Mutating a minibinder against an HNH endonuclease

The target was an HNH endonuclease from the Terrabacteria group, possibly a single domain of the full protein. Its binding site lay among the helices and loops near the C-terminus.

Target sequence: MAWAKRQPPALWGETRKQIWQRDQGRCQGPYCQHQLPNSLSLKNAHIDHILEVSKGGSDADSNLRTLCRRCHCLRSSIAHQGMISAALRDDVIPPNWRTLVWEG

Starting 82-residue minibinder: MKVRVEQVFKNLHQVEVEFPDGRRAYGVLDFRKIEAVLALYRDGRQLKRILISNSRELEEAARRGKEAAYEVVYRELLRLAQ

The predicted pose of the binder on its target:
Amino acid sequence: MAWAKRQPPALWGETRKQIWQRDQGRCQGPYCQHQLPNSLSLKNAHIDHILEVSKGGSDADSNLRTLCRRCHCLRSSIAHQGMISAALRDDVIPPNWRTLVWEG
Amino acid sequence: MKVRVEQVFKNLHQVEVEFPDGRRAYGVLDFRKIEAVLALYRDGRQLKRILISNSRELEEAARRGKEAAYEVVYRELLRLAQ
């Protein structure tokens, strides 16, 4: 099993751009495939680890994907009180969001 | 009419009201910020949404305990559904 390797913060910015460009700014999550022309700006893109870092996931390009805020905060391994509370406040997710949680 | 209360996270709780006419109202209560997002739905579509923030009544209720805060949120959900 490969141990998770965390890039220095300066290199992570370049990796973010590369993954966002690879994905054409399109969210790879389950709730965006019906919104195909909807490209994310780099600022609004979340670069997500397919295998979580806490479970040994690396920063390799094959383990990274672009997600929108909605798909990102609804991922079960990502969801936490602060993120969910803010998303509800901003109307990014509905109050019944728990039925929309996904595993990744 | 059914009412459910659930602790989703330590400081984020939800009050849900299911009305006989098929509408559902949700109040998501954040105990750190002392805020509540209230929303009314029918057939998956949001009919109304309000944010309760900077509310003396909600702050005072939360100090008394979670049940008092739920009662405030419940009352406001019924008002929202009028």
């Amino acid at each position: 099993m490969a141990w998770a390797k965390r890039q220095p913060p300066a290199l992570w910015g370049e990796t973010r751009k590369q993954i966002w460009q690879r994905d054409q700014g399109r969210c790879q999550g389950p709730y965006c495939q019906h919104q195909l022309p909807n490209s994310l700006s780099l600022k609004n893109a979340h670069i997500d680890h397919i295998l979580e870092v806490s479970k040994g996931g690396s920063d390799a390009d094959s383990n990274l994907r672009t997600l929108c805020r909605r798909c990102h905060c609804l991922r079960s391994s990502i969801a936490h009180q602060g993120m969910i509370s803010a998303a509800l406040r901003d109307d990014v997710i509905p109050p019944n969001w728990r039925t929309l949680v996904w595993e990744g | 009419m059914k009412v459910r209360v659930e602790q989703v996270f330590k400081n984020l709780h939800q009050v849900e009201v299911e009305f006989p006419d098929g509408r559902r109202a949700y109040g998501v209560l954040d105990f750190r910020k002392i805020e509540a997002v209230l929303a009314l739905y029918r057939d998956g579509r949001q009919l109304k949404r309000i944010l309760i923030s900077n509310s003396r009544e909600l702050e005072e209720a939360a100090r008394r305990g979670k049940e008092a805060a739920y009662e405030v949120v419940y009352r406001e959900l019924l008002r929202l559904a009028q």

The starting design laid its beta strands across a site that mixed nonpolar target residues (Ile84, Leu88, Pro95, Trp97) with polar and charged ones (Gln81, Ser85, Arg89, Asp91, Arg98). Every structure and binding outcome here was computed, and none was measured. Each candidate was made from and compared with the best design so far, called the parent. Mutations always refer to the binder.

The first candidate was p.Leu12Tyr + p.Tyr26Trp + p.Val28Met. Leu12 in strand 2 touched target Gln81, while in strand 3 Tyr26 met target Pro95 and Asn96, and Val28 met target Leu88 and Pro95. It ranked far lower and could not be placed reliably on the target. Enlarging all three side chains may have crowded the interface.

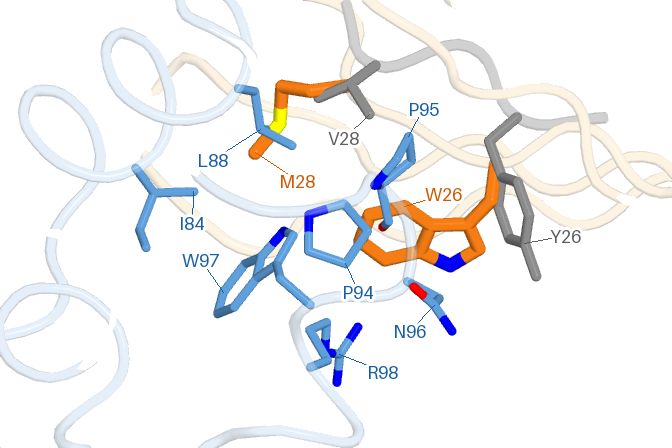
p.Tyr26Trp + p.Val28Met overlaid on the parent's pose near target Leu88, Pro95 and Asn96, with old side chains gray, new ones orange and target residues blue. Each close-up shows one of several predicted models, with close polar atoms joined by dashes; the text follows the consensus of the predictions, so the two can differ.

Next, p.Phe9His changed a strand 1 ring that nestled against target His80, Gln81, Ile84 and Trp97. It was predicted to impair binding severely, leaving no dependable pose. Histidine is smaller and more polar, probably a poor match for this largely nonpolar pocket.

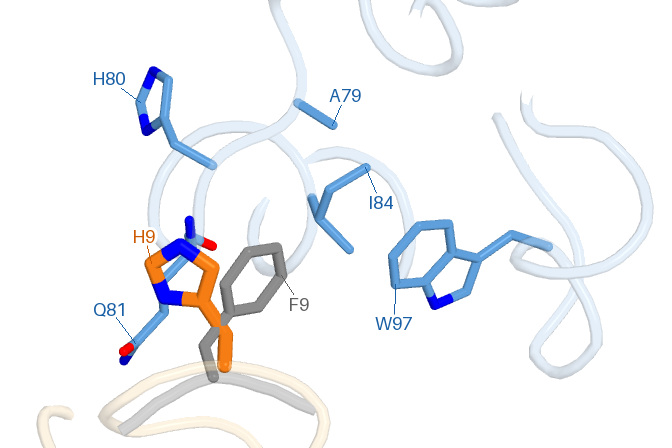
p.Phe9His overlaid on the parent's pose among target His80, Gln81, Ile84 and Trp97.

In p.Val28Phe + p.Leu29Ile, both in strand 3, the valine lay against target Leu88 and Pro95, and the leucine had no lasting target contact. This candidate ranked higher and became the parent. Phe28 kept the same partners, Ile29 stayed out of contact, and binder Leu12 gained target Ser85. The ring plausibly covered the nonpolar patch better, though neither mutation was tried alone.

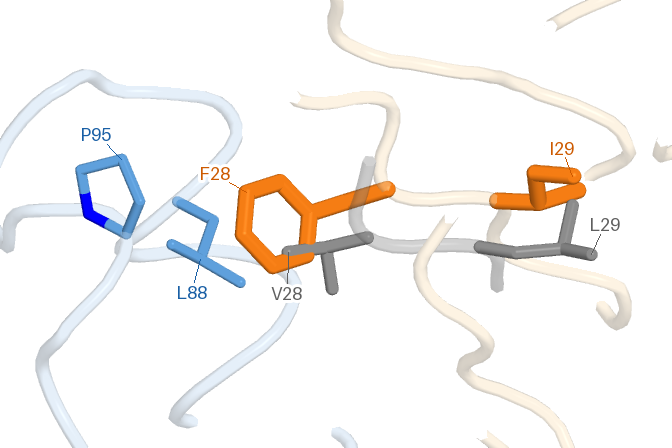
p.Val28Phe + p.Leu29Ile with target Leu88 and Pro95.

The mutation p.Phe9His was then applied to the new parent, where Phe9 occupied the same pocket. It was again computed to be strongly unfavorable, with no trustworthy pose. The strand 3 changes apparently could not compensate.

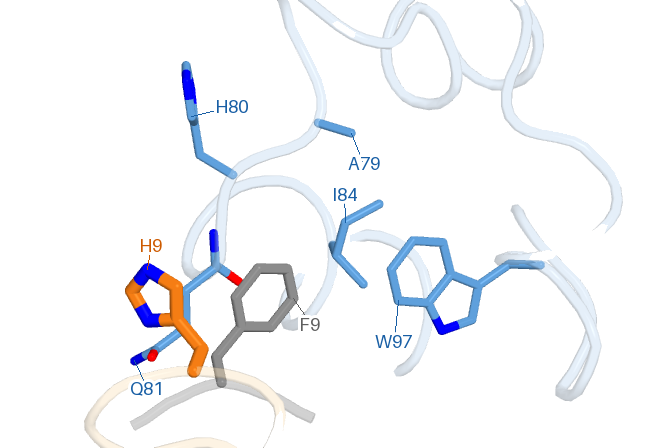
p.Phe9His overlaid on the parent's pose beside target His80, Gln81, Ile84 and Trp97.

The candidate p.Phe9Gln + p.Val37Ile changed that ring together with a strand 4 valine that grazed target Leu88 and Arg89. It ranked much worse, and its placement was uncertain. A polar, flexible glutamine likely suited the pocket poorly, although Ile37 may have contributed.

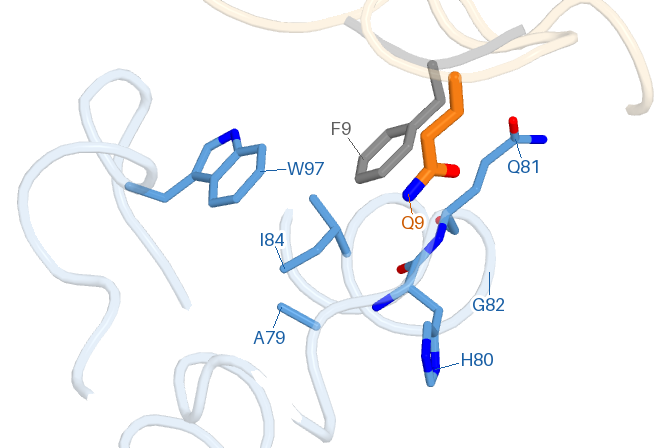
p.Phe9Gln overlaid on the parent's pose near target His80, Gln81, Ile84 and Trp97.

With p.Asn11Asp, the change fell on a loop residue that made a backbone hydrogen bond to target Gln81. It was predicted to improve binding and was carried forward. Asp11 retained the bond and also rested against Gln81, suggesting a snugger fit of the loop.

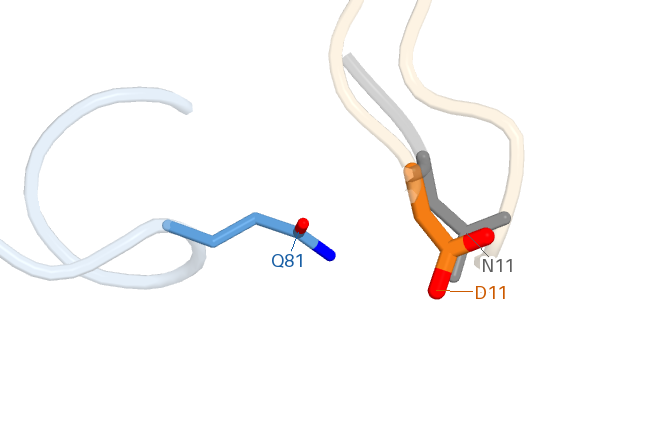
p.Asn11Asp beside target Gln81.

Then p.Asp11His + p.Leu51Trp replaced that Gln81 partner and a strand 5 leucine lying along target Arg89. The pair ranked far lower. His11 kept only the backbone bond, and Trp51 still touched Arg89, but the binder shifted. Lost were the bond from binder Lys10 to target Gln81, the Leu12 contact with target Ser85, and the salt bridge from binder Glu35 to target Arg89. Either ring might have forced the shift.

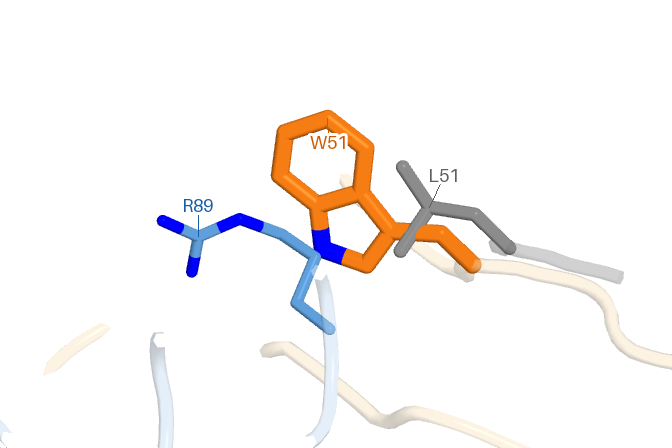
p.Leu51Trp beside target Arg89.

The mutation p.Tyr41Phe removed the hydroxyl from a strand 4 ring resting on target Pro95. It was predicted to be very harmful, and no reliable complex emerged. The ring's reach or polar group may have mattered, but the contacts did not explain so large an effect.

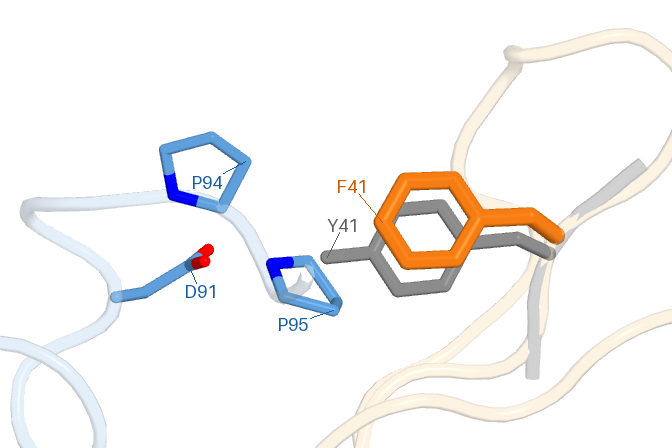
p.Tyr41Phe overlaid on the parent's pose near target Asp91, Pro94 and Pro95.

Next, p.Phe9Val put a small nonpolar side chain in place of the ring beside target Ile84 and Trp97. The candidate ranked far worse, without a settled pose. Taken with histidine, this suggested that the pocket needed both size and nonpolar character.

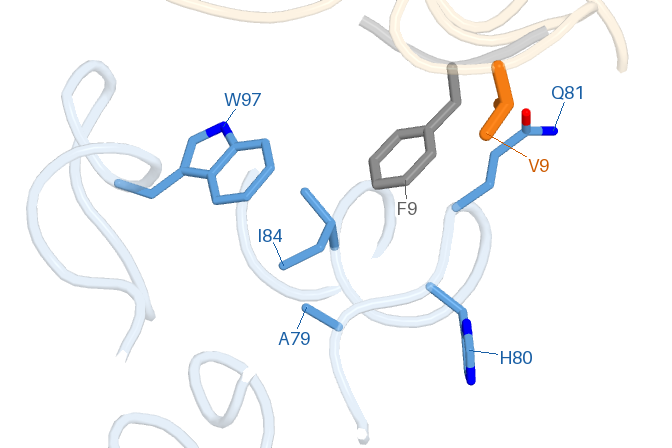
p.Phe9Val overlaid on the parent's pose among target His80, Gln81, Ile84 and Trp97.

In p.Tyr26Gln + p.Gln46Ala, the tyrosine lay on target Pro95, and the strand 5 glutamine hydrogen-bonded to target Asp91. The computed effect was strongly unfavorable, and the binder's position became uncertain. Losing either the ring or the hydrogen bond could have been responsible.

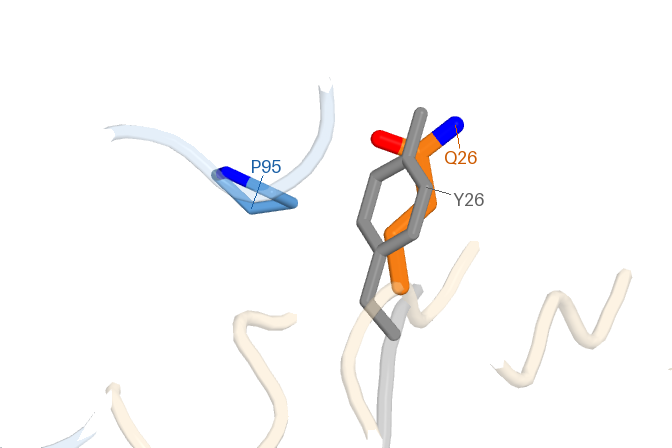
p.Tyr26Gln near target Pro95.

On its own, p.Gln46Trp replaced the same partner of target Asp91. It ranked much lower and yielded no credible pose. A bulky, rigid indole probably could not reproduce the flexible amide's bond to the carboxylate.

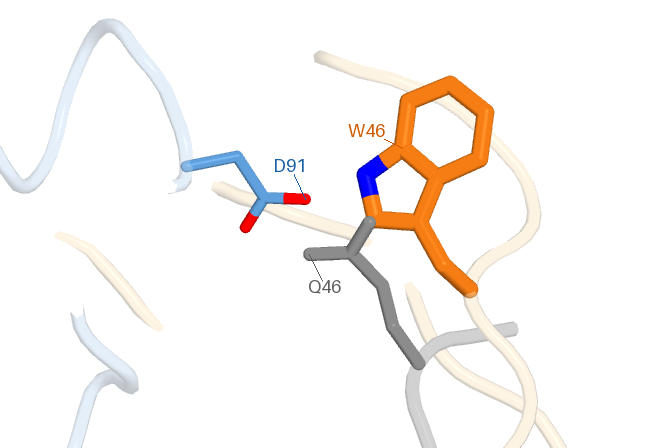
p.Gln46Trp near target Asp91.

The candidate p.Glu6Tyr + p.Gln46His + p.Arg49His altered three polar residues. Glu6 in strand 1 formed a salt bridge with target Arg98, and Gln46 bonded to target Asp91. Arg49 in strand 5 formed a salt bridge with Asp91 and hydrogen-bonded to the target backbone at Leu88 and Arg89. Predicted binding was greatly impaired, with no dependable placement. Tyrosine lacks the charge, and histidine the reach, that these links likely required.

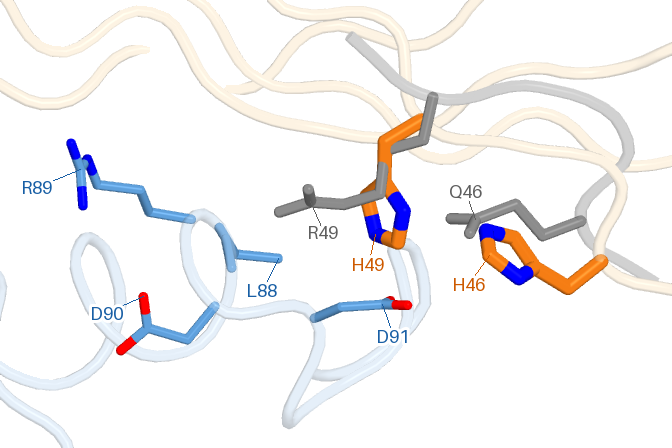
p.Gln46His + p.Arg49His overlaid on the parent's pose near target Leu88, Arg89, Asp90 and Asp91.

With p.Lys10Gln + p.Glu35Tyr + p.Leu51Met, the changes fell on a loop residue with a backbone bond to target Gln81, the strand 4 salt bridge to target Arg89, and the leucine alongside that arginine. This combination ranked far worse. Gln10 only brushed Gln81, Tyr35 hydrogen-bonded to target Ser85, and both Tyr35 and Met51 lay against Arg89. Binder Lys33 now sat close to Arg89, so a charge attraction may have been traded for repulsion.

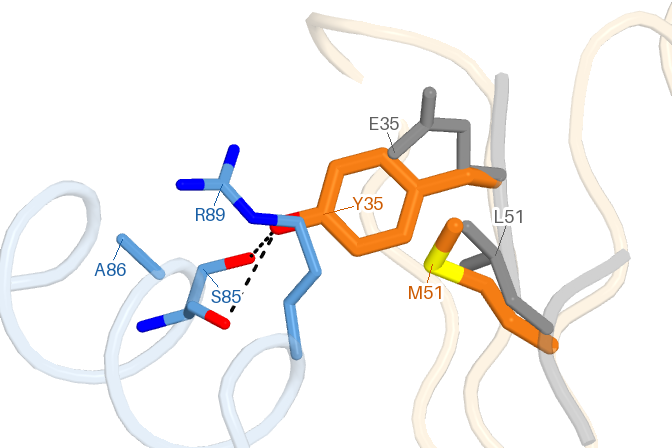
p.Glu35Tyr + p.Leu51Met near target Ser85, Ala86 and Arg89.

The mutation p.Asp30Asn neutralized a strand 3 residue hydrogen-bonded to target Ser85. It was computed to be unfavorable. Asn30 hardly reached the serine, although binder Asp11 gained a hydrogen bond to target Gln81. The carboxylate was probably the better acceptor for the serine hydroxyl.

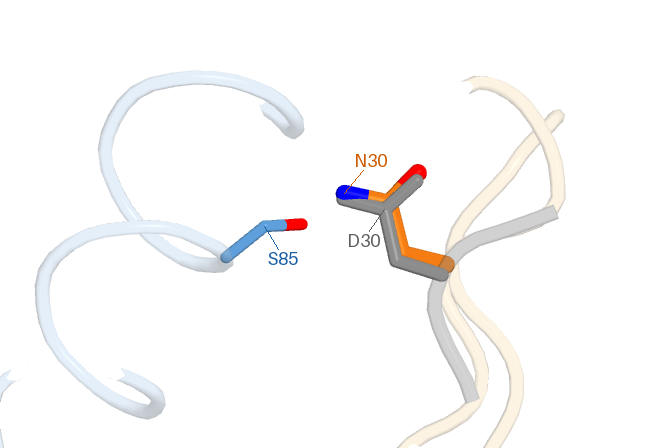
p.Asp30Asn beside target Ser85.

In p.Ala39Ser + p.Tyr41Trp + p.Ile50Arg, only the tyrosine had a steady target contact in the parent, with Pro95. Neither Ala39 in strand 4 nor Ile50 in strand 5 did. The candidate ranked better and became the parent. Trp41 lay on target Pro95, Ser39 skimmed it, Arg50 made no lasting contact, and binder Asp11 added a hydrogen bond to target Gln81. Like tyrosine, tryptophan is longer than phenylalanine and carries a polar group, which may suit this spot, but its contribution was not isolated.

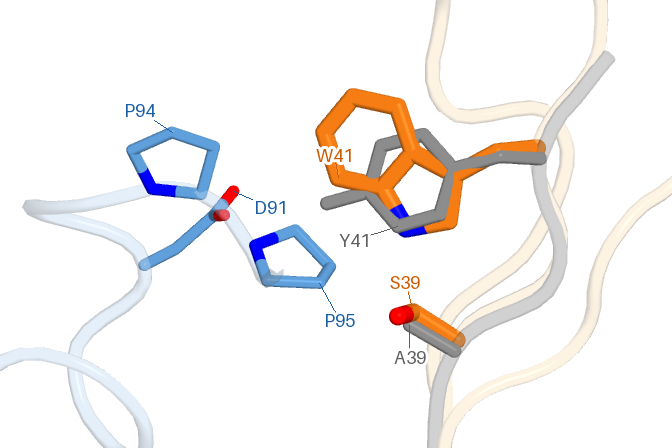
p.Ala39Ser + p.Tyr41Trp near target Asp91, Pro94 and Pro95.

Next came p.Glu6Trp + p.Leu12Asn + p.Val37Gln. Glu6 paired with target Arg98, Leu12 touched target Ser85, and Val37 sat against target Leu88 and Arg89. The set was predicted to be very harmful, and the complex could not be modeled with confidence. Removing a salt bridge while making two nonpolar contacts polar offered several possible causes.

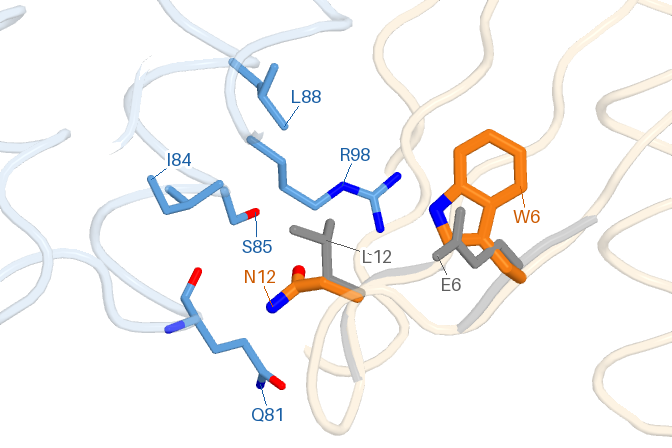
p.Glu6Trp + p.Leu12Asn overlaid on the parent's pose near target Gln81, Ser85 and Arg98.

The mutation p.Asp11Lys reversed the charge of the loop residue that touched and hydrogen-bonded to target Gln81. It ranked about the same, and the parent was kept. Lys11 held the backbone bond and close contact but lost the additional hydrogen bond, while binder Leu12 gained contact with Gln81. Fit seemed to matter more here than the sign of the charge.

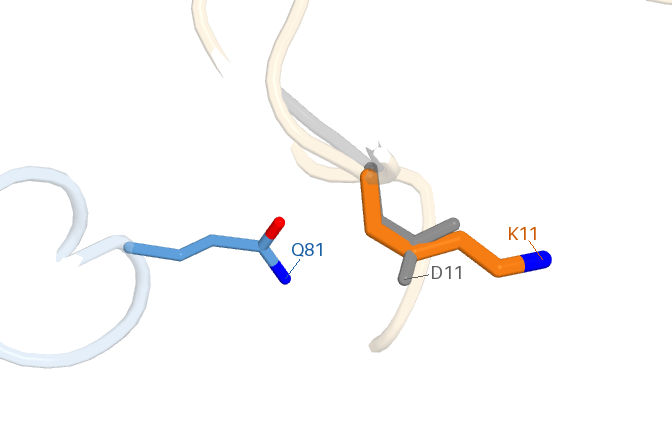
p.Asp11Lys beside target Gln81.

The best design overall carried p.Asn11Asp + p.Val28Phe + p.Leu29Ile + p.Ala39Ser + p.Tyr41Trp + p.Ile50Arg. It ranked far higher than the start, with a confidently predicted interface.

Final sequence: MKVRVEQVFKDLHQVEVEFPDGRRAYGFIDFRKIEAVLSLWRDGRQLKRRLISNSRELEEAARRGKEAAYEVVYRELLRLAQ

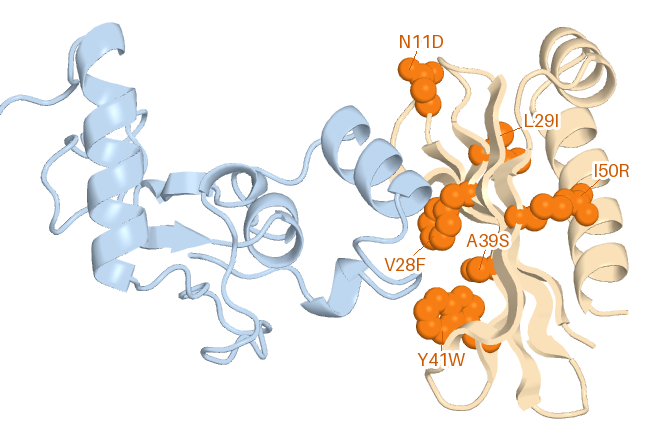
The final complex, with the target pale blue, the binder pale orange and side chains that differ from the start as orange spheres.

For this target, the predictions favored a large nonpolar ring at binder position 9, beside target Ile84 and Trp97, and aromatics at 26, 28 and 41 over target Pro95 and Leu88. Among polar contacts, they favored Asp30 for target Ser85, Gln46 for target Asp91, and aspartate or lysine at 11 against target Gln81. The best design also kept salt bridges from binder Glu6, Glu35 and Arg49 to target Arg98, Arg89 and Asp91, respectively, and nonpolar residues at 12, 37 and 51, although these positions were only changed in combinations. The predictions argued against smaller or more polar residues at 9, phenylalanine at 41, asparagine at 30, tryptophan at 46, and combinations that traded salt bridges for aromatic bulk.